# Editing an antibody Fv against a MarR family regulator

The target was a MarR family winged helix-turn-helix transcriptional regulator from Marinobacter.

Target sequence (residues unprefixed): MKLRTNGIVFQVAELRDNAYDHVSKELRRLGLDDLAPSHGLILITLYRERALSLKDLSVRINKKKSSTTELVDKLIRLGYVEKTASSEDQRVKLVRLTEKSLSHKQDFKALSDSVNGRLYQGFTAEDKRELMRLMNKALANYS

Starting Fv (heavy chain H: and light chain L:, each numbered sequentially): VH: EVQLQESGPSLVKPSQTLSLTCSVTGDSITDDFYSWIRKFPGNKLEYMGYIAYDGITAYHPSLKSRISITRDTSKNQYYLQLNSVTTEDTATYYCASTVGEVWGAGTTVTVSS VL: DIVLTQSPATLSVTPGDSVSLSCRASQSVSDSLHWYQQKSHESPRLLIKYAKFSLSGIPSRFSGSGSGTDFTLSINSVETEDFGMYFCQQSKSFPYTFGGGTKLEIK

Predicted complex (target, then binder):
Amino acid sequence: MKLRTNGIVFQVAELRDNAYDHVSKELRRLGLDDLAPSHGLILITLYRERALSLKDLSVRINKKKSSTTELVDKLIRLGYVEKTASSEDQRVKLVRLTEKSLSHKQDFKALSDSVNGRLYQGFTAEDKRELMRLMNKALANYS
Amino acid sequence: EVQLQESGPSLVKPSQTLSLTCSVTGDSITDDFYSWIRKFPGNKLEYMGYIAYDGITAYHPSLKSRISITRDTSKNQYYLQLNSVTTEDTATYYCASTVGEVWGAGTTVTVSS
Amino acid sequence: DIVLTQSPATLSVTPGDSVSLSCRASQSVSDSLHWYQQKSHESPRLLIKYAKFSLSGIPSRFSGSGSGTDFTLSINSVETEDFGMYFCQQSKSFPYTFGGGTKLEIK
């Protein structure tokens, strides 16, 4: 088994692009074709974490703050999220889910399960943990 | 399976406070929006307000001075309190989850002397 | 407040007919428009959410369409259990509002 290790960045980009194509097809199938894959990633993140600042959200989805702002602005226009002041510090604005997003929660869960099911086909639980450990190790070198 | 059930008095005198309870099973009230909706004689429906998953409430402007929606997450219940009722508050009161996907059976409240 | 106007107020049909119920909003509600059925002595039942999404357990003869200000609930081949009241409701802008209803009755 011979693996080329020099091209991992290209392989990661191909993996992401293929996963995004899968997400786009699933969003269209679900009738949620007003959304792009990066919007789905934001919503899934907020289902898990409830509310996040734009800064924290951009870290979670691995995008520039300006790109995250554009995605969030579209989600606001479509009615999926809103900004609210933090109860702990009113100078901080948090992005939170609306009733519309919660009404589609099961669709986004099914979408997430579909993507992960395809991604991890043939993986053991140990394989999944090791992949995440090694990816995080590599990412830490660029922090 | 999510189920909602209203409980409370069927008769309230004018100027008193109407208090209703919604008991929720099959889901946590911290995971959705929960609302109170009433139906007047003559089949008119009014969305009274909601309590969101994070505890933030919204109330119909015409009721804002009289209404309170609260919850007890340990009992998985949420509540309607409507102060200073009049005969115009006679209605069937429903609790409901997000976008009305699940409704309680409704409880008819009559306001009269 | 956003006013929802339902038409017709009453629709008399024979079982097996196909029908369309209209809901018009006084301003755009985007896709935040929902359809309910309410039979005598029952709670409202959500049929269609966000203009076009059928709820689990709703017969396929029910479908919704439209966006913005003009919305339609379609019933393909009305059955005897379909008679009753139909309401639209918007959740775009608070306070959320309901239409006045359409009564579907046997001819």

All structures and binding outcomes here were predicted by a model, not measured.

## Round 1: L:K49I

Isoleucine replaced the framework residue L:Lys49, which hydrogen-bonded to the backbone of target Ser103. By the model, the variant was far less likely to bind than the starting baseline. It had no reliable placement on the target, perhaps because an isoleucine side chain cannot donate that bond.

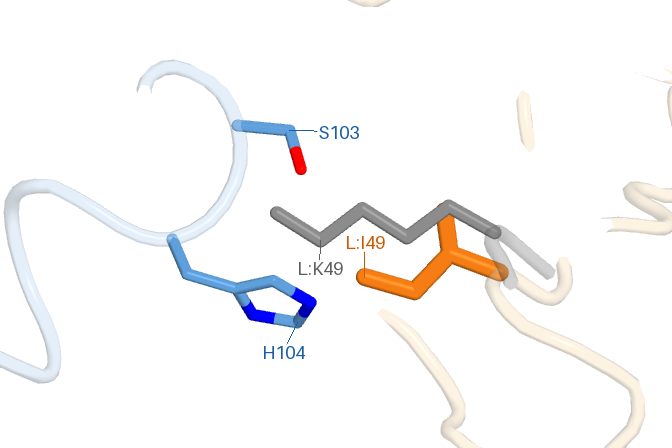
L:K49I overlaid on the earlier pose, with the old side chain gray, the new one orange, and target Ser103 and His104 blue. These views use one predicted model apiece and draw its polar contacts as dashes; a bond that most other predictions lack is treated as absent in the text.

## Round 2: L:Y50R and L:F53W

In CDR-L2, arginine replaced L:Tyr50, which lay against Lys100 and bonded to its backbone, and tryptophan replaced L:Phe53, which rested on Gly31, Leu32 and His104. The predicted chance of binding fell sharply, and no convincing arrangement emerged. Positive charge beside Lys100 or the larger ring could have been responsible.

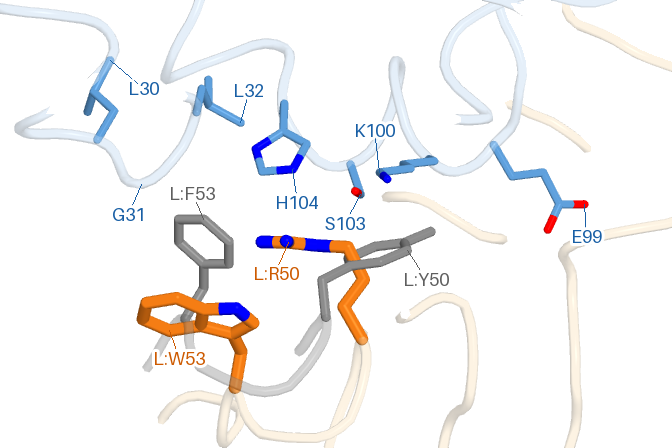
L:Y50R and L:F53W with target Gly31, Leu32, Lys100 and His104.

## Round 3: L:F53Q

L:Phe53 alone changed, trading its ring against Gly31, Leu32 and His104 for glutamine. The model judged binding less likely and could not settle on a pose. A flexible, polar amide probably covered this patch poorly.

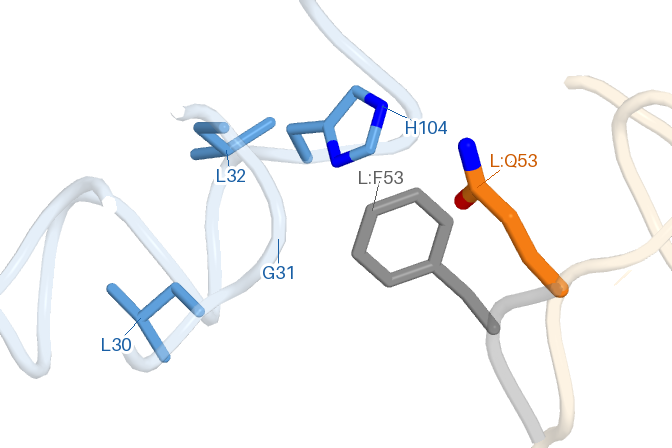
L:F53Q beside target Leu30, Gly31, Leu32 and His104.

## Round 4: H:F33Y and L:F94M

H:Phe33 in CDR-H1, nestled against Thr98, Glu99 and Leu102, became tyrosine. L:Phe94 in CDR-L3, without lasting target contact, became methionine. The pair was more likely to bind, by the model, and became the baseline.

H:Tyr33 kept the packing and added hydrogen bonds to Arg96 and the Leu97 backbone, while L:Met94 stayed unengaged. The new bonds offered a tempting explanation, but this round could not separate the edits.

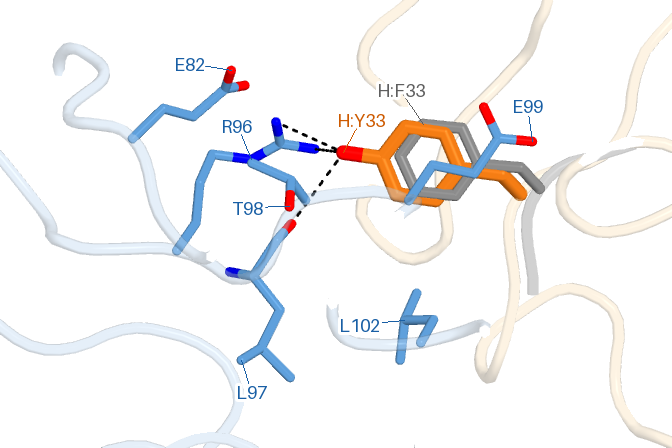
H:F33Y among target Arg96, Leu97, Thr98, Glu99 and Leu102.

## Round 5: H:Y33F

Returning H:Tyr33 to phenylalanine removed the hydroxyl that reached Arg96 and Leu97. Predicted binding was about as likely as before, and the baseline kept tyrosine.

The ring still met Thr98, Glu99 and Leu102, so the hydroxyl's bonds apparently added little. L:F94M may therefore have contributed to the previous gain, though no contact explained how.

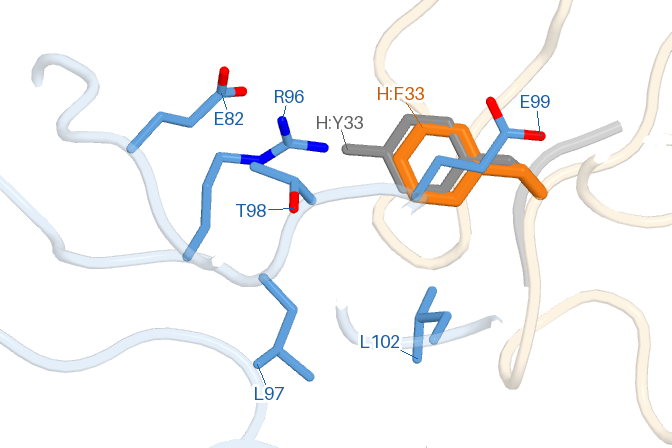
H:Y33F with target Arg96, Leu97, Thr98, Glu99 and Leu102.

## Round 6: H:D32E and H:V99R

H:Asp32 in CDR-H1, which grazed Leu102, became glutamate. H:Val99 in CDR-H3, which touched Glu99 and bonded to it through its own backbone, became arginine. The model found binding neither more nor less likely, so neither edit was kept.

H:Glu32 formed a salt bridge with Lys105, while H:Arg99 kept the backbone bond but lost the packing. The H:Tyr53 backbone gained a bond to Arg50, and the H:Asp31 backbone lost its bond to Lys105. Gains and losses may have cancelled.

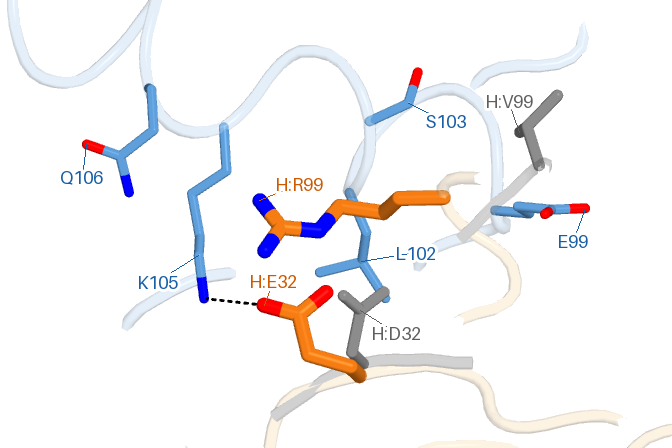
H:D32E and H:V99R near target Glu99, Leu102 and Lys105.

## Round 7: H:D31N

H:Asp31 in CDR-H1 made a salt bridge with Arg50 and a backbone hydrogen bond to Lys105. With neutral asparagine there, the design was predicted to be more likely to bind, and it became the baseline.

The backbone bond survived, but the salt bridge disappeared, and on the light chain L:Asp31 came near the similarly charged target Asp34. These contacts did not explain the gain.

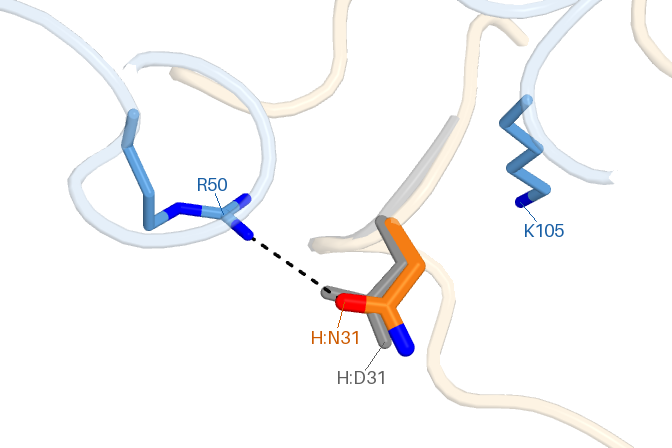
H:D31N with target Arg50 and Lys105.

## Round 8: H:N31D and H:T98Y

H:Asn31, whose backbone bonded to Lys105, returned to aspartate, and H:Thr98 in CDR-H3, lying against Ser103, became tyrosine. Binding became far less likely in the model.

H:Asp31 only brushed Leu102 and Lys105, while H:Tyr98 still met Ser103. L:Lys52 lost its bond to the Gly31 backbone, and L:Asp31 moved away from Asp34. Undoing the previous gain probably hurt, and the bulky tyrosine may also have shifted the fit.

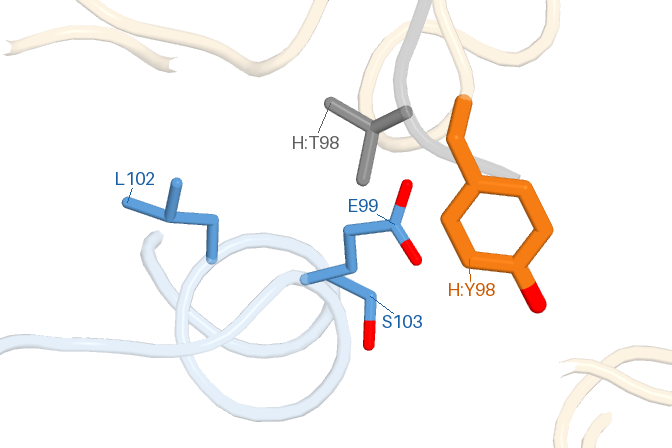
H:T98Y beside target Glu99, Leu102 and Ser103.

## Round 9: H:Y53K

Lysine replaced H:Tyr53 in CDR-H2, which sat against Arg50, Leu97 and Leu102 and bonded to the Arg50 and Leu97 backbones. The model rated this variant much less likely to bind.

Lysine retained only the Leu102 contact. H:Tyr33 also lost its hydrogen bonds, and H:Ile56 came off Arg96. A positive, flexible chain plausibly suited neither the neighbouring arginines nor the space the ring had filled.

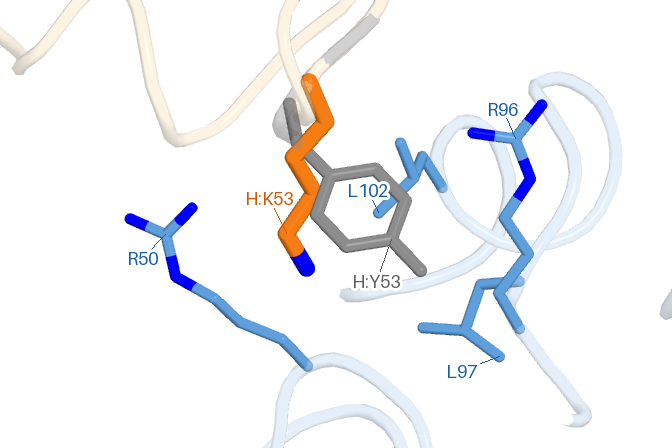
H:Y53K among target Arg50, Arg96, Leu97 and Leu102.

## Round 10: H:D32G

H:Asp32, in only glancing contact with Leu102, was cut down to glycine. The predicted likelihood of binding rose, and the edit joined the baseline.

Glycine also just skimmed Leu102, but H:Thr98 now reached Glu99, and L:Asp31 no longer sat near Asp34. The benefit was probably indirect, with a more flexible, less charged loop letting the Fv settle differently.

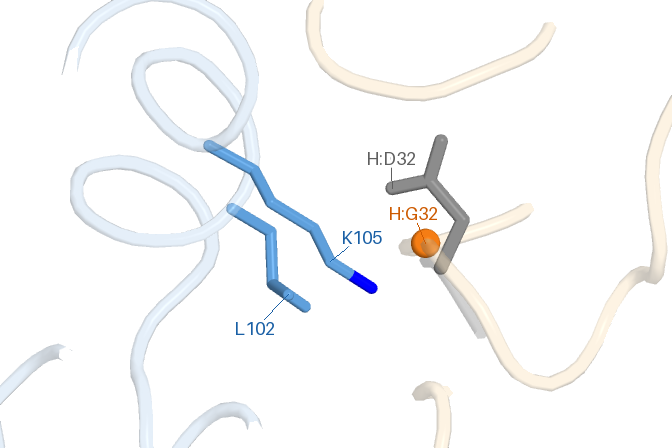
H:D32G near target Leu102 and Lys105.

## Round 11: H:Y53F and L:F53L

H:Tyr53, hydrogen-bonded to Arg50 and Leu97, became phenylalanine, while L:Phe53, covering Gly31, Leu32 and His104, became leucine. Together they made binding less likely, by the model.

H:Phe53 touched Arg50, Arg96, Leu97 and Leu102 without hydrogen bonds, and L:Leu53 reached only Gly31. H:Ile56 lost Thr84, and L:Lys52 lost its Gly31 bond. Either the missing hydroxyl or the reduced light-chain coverage could have mattered.

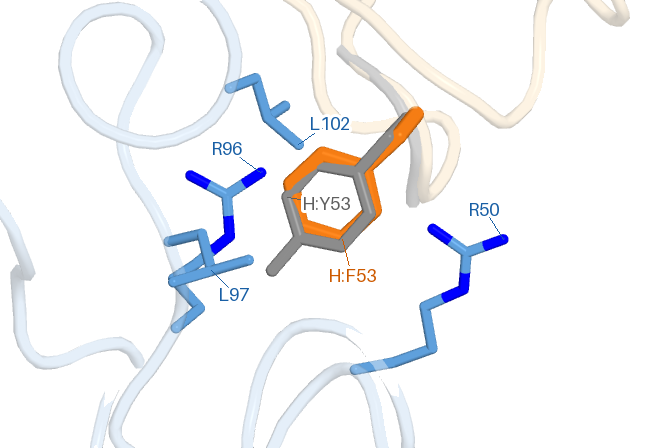
H:Y53F with target Arg50, Arg96, Leu97 and Leu102.

## Round 12: H:Y53L and L:F53W

Leucine took H:Tyr53's place among Arg50, Leu97 and Leu102, and tryptophan took L:Phe53's on Gly31, Leu32 and His104. The modelled chance of binding dropped steeply.

Tryptophan kept the same partners, but leucine lost Leu97 and the tyrosine's hydrogen bonds. H:Tyr33's bonds and H:Ile56's contact with Thr84 also went, although H:Asn31 gained a bond to Arg50. The pattern pointed toward the heavy-chain edit without clearing tryptophan.

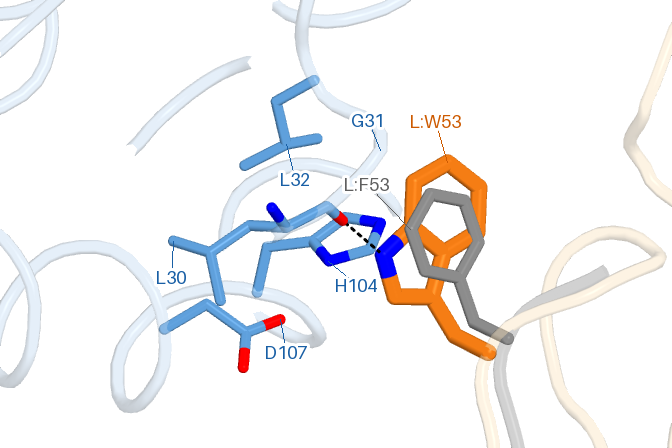
L:F53W beside target Gly31, Leu32 and His104.

## Round 13: H:I56S

H:Ile56 in CDR-H2, which leaned on Thr84 and Arg96, became serine. This design was less likely to bind, according to the model.

Serine hydrogen-bonded to Arg96 but gave up the packing, and H:Tyr33 lost its own bond to that arginine. A small polar group apparently could not replace isoleucine's nonpolar surface.

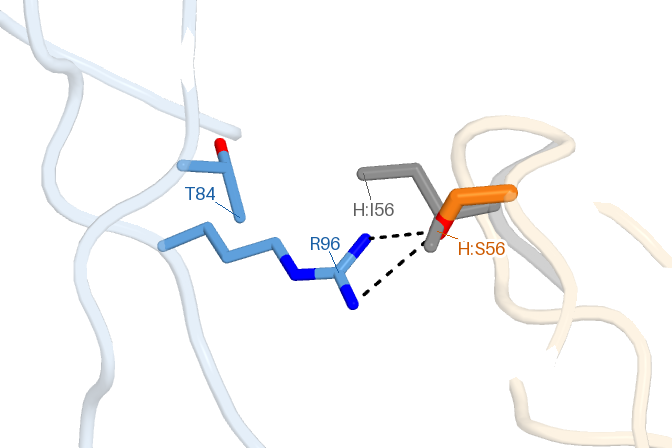
H:I56S with target Thr84 and Arg96.

## Round 14: H:I56D

Aspartate replaced the same isoleucine against Thr84 and Arg96. The model put its chance of binding below the baseline's.

H:Asp56 touched Arg96 and formed a salt bridge with it, and H:Asp54 also moved against Arg96. However, the Thr84 contact and H:Tyr33's bond to Arg96 vanished. As with serine, a new polar interaction seemed worth less than hydrophobic bulk spanning both target residues.

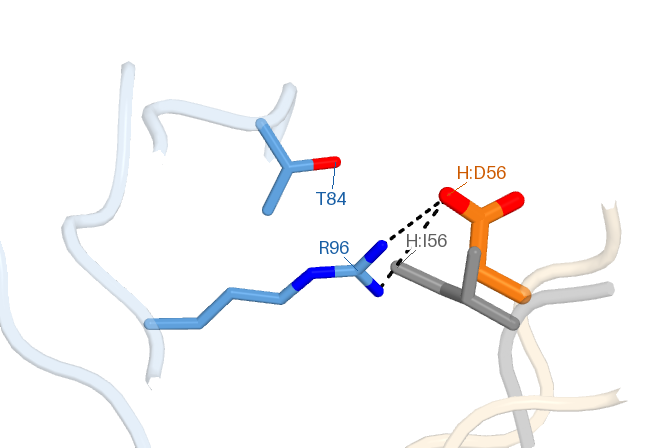
H:I56D with target Thr84 and Arg96.

## Round 15: H:T30S and H:Y53Q

H:Thr30 in CDR-H1, whose backbone bonded to Arg50, became serine. H:Tyr53, set among Arg50, Leu97 and Leu102, became glutamine. Binding was predicted to be less likely.

Serine preserved the backbone bond. Glutamine bonded to Arg96 and the Leu97 backbone but packed only against Leu102. H:Asn31 gained a bond to Arg50, while H:Tyr33 lost its bond to Leu97. Lost ring packing seemed the likelier cause, though neither edit was tested alone.

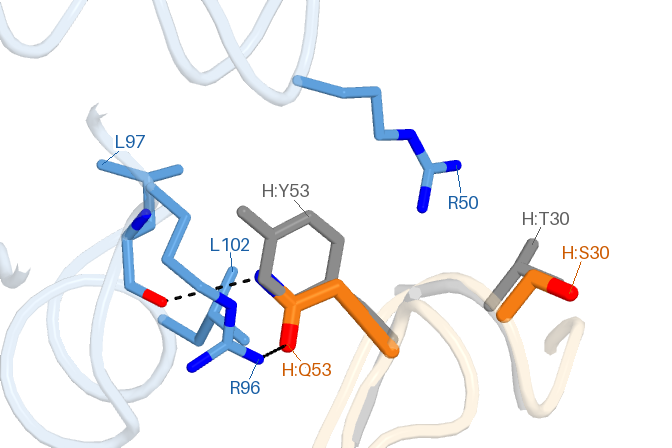
H:T30S and H:Y53Q near target Arg50, Arg96, Leu97 and Leu102.

## Round 16: H:Y33R and H:I56T

Arginine replaced H:Tyr33, which bonded to Arg96 and Leu97 and lay on Thr98, Glu99 and Leu102. Threonine replaced H:Ile56, which touched Thr84 and Arg96. By the model, the result was far less likely to bind.

No dependable pose remained to inspect. Losing the ring, adding positive charge near Arg96 and shrinking the isoleucine could each have contributed.

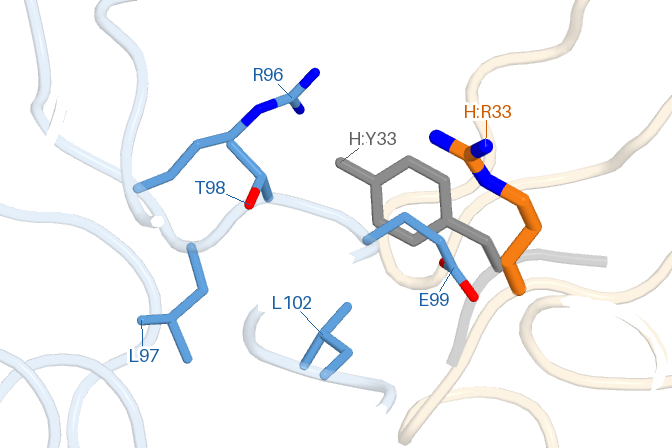
H:Y33R among target Arg96, Leu97, Thr98, Glu99 and Leu102.

## What the predictions favor

The best design was the baseline from round 10, carrying H:D31N, H:D32G, H:F33Y and L:F94M. The model placed it confidently and found it far more likely to bind than the start.

Final sequence: VH: EVQLQESGPSLVKPSQTLSLTCSVTGDSITNGYYSWIRKFPGNKLEYMGYIAYDGITAYHPSLKSRISITRDTSKNQYYLQLNSVTTEDTATYYCASTVGEVWGAGTTVTVSS VL: DIVLTQSPATLSVTPGDSVSLSCRASQSVSDSLHWYQQKSHESPRLLIKYAKFSLSGIPSRFSGSGSGTDFTLSINSVETEDFGMYFCQQSKSMPYTFGGGTKLEIK

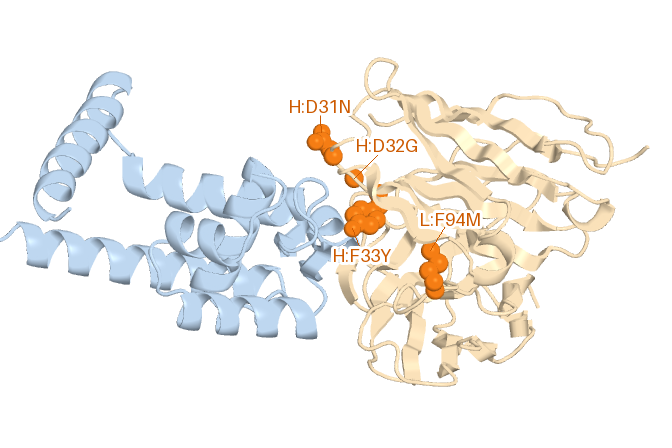
The final complex, with the target pale blue, the binder pale orange and the side chains changed from the start as orange spheres.

The predictions favored aromatic rings against the target's stretch from Arg96 to His104. H:Tyr53 combined packing with bonds to the Arg50 and Leu97 backbones, and every variant replacing it fared worse, though most carried another edit. Heavy position 33 accepted tyrosine or phenylalanine, L:Phe53 suited the Gly31, Leu32 and His104 patch, and hydrophobic H:Ile56 suited Thr84 and Arg96.

Around them, L:Lys49, L:Tyr50 and L:Lys52 bonded to the target backbone, H:Asp54 and L:Asp31 paired with Arg96 and Lys100 respectively, and compact H:Thr98 and H:Val99 met Glu99. At heavy positions 31 and 32, the model preferred asparagine and glycine to aspartate.

The predictions argued against swapping interface rings for positive or flexible polar chains, making L:Lys49 hydrophobic, or trading H:Ile56's packing for a hydrogen bond or salt bridge.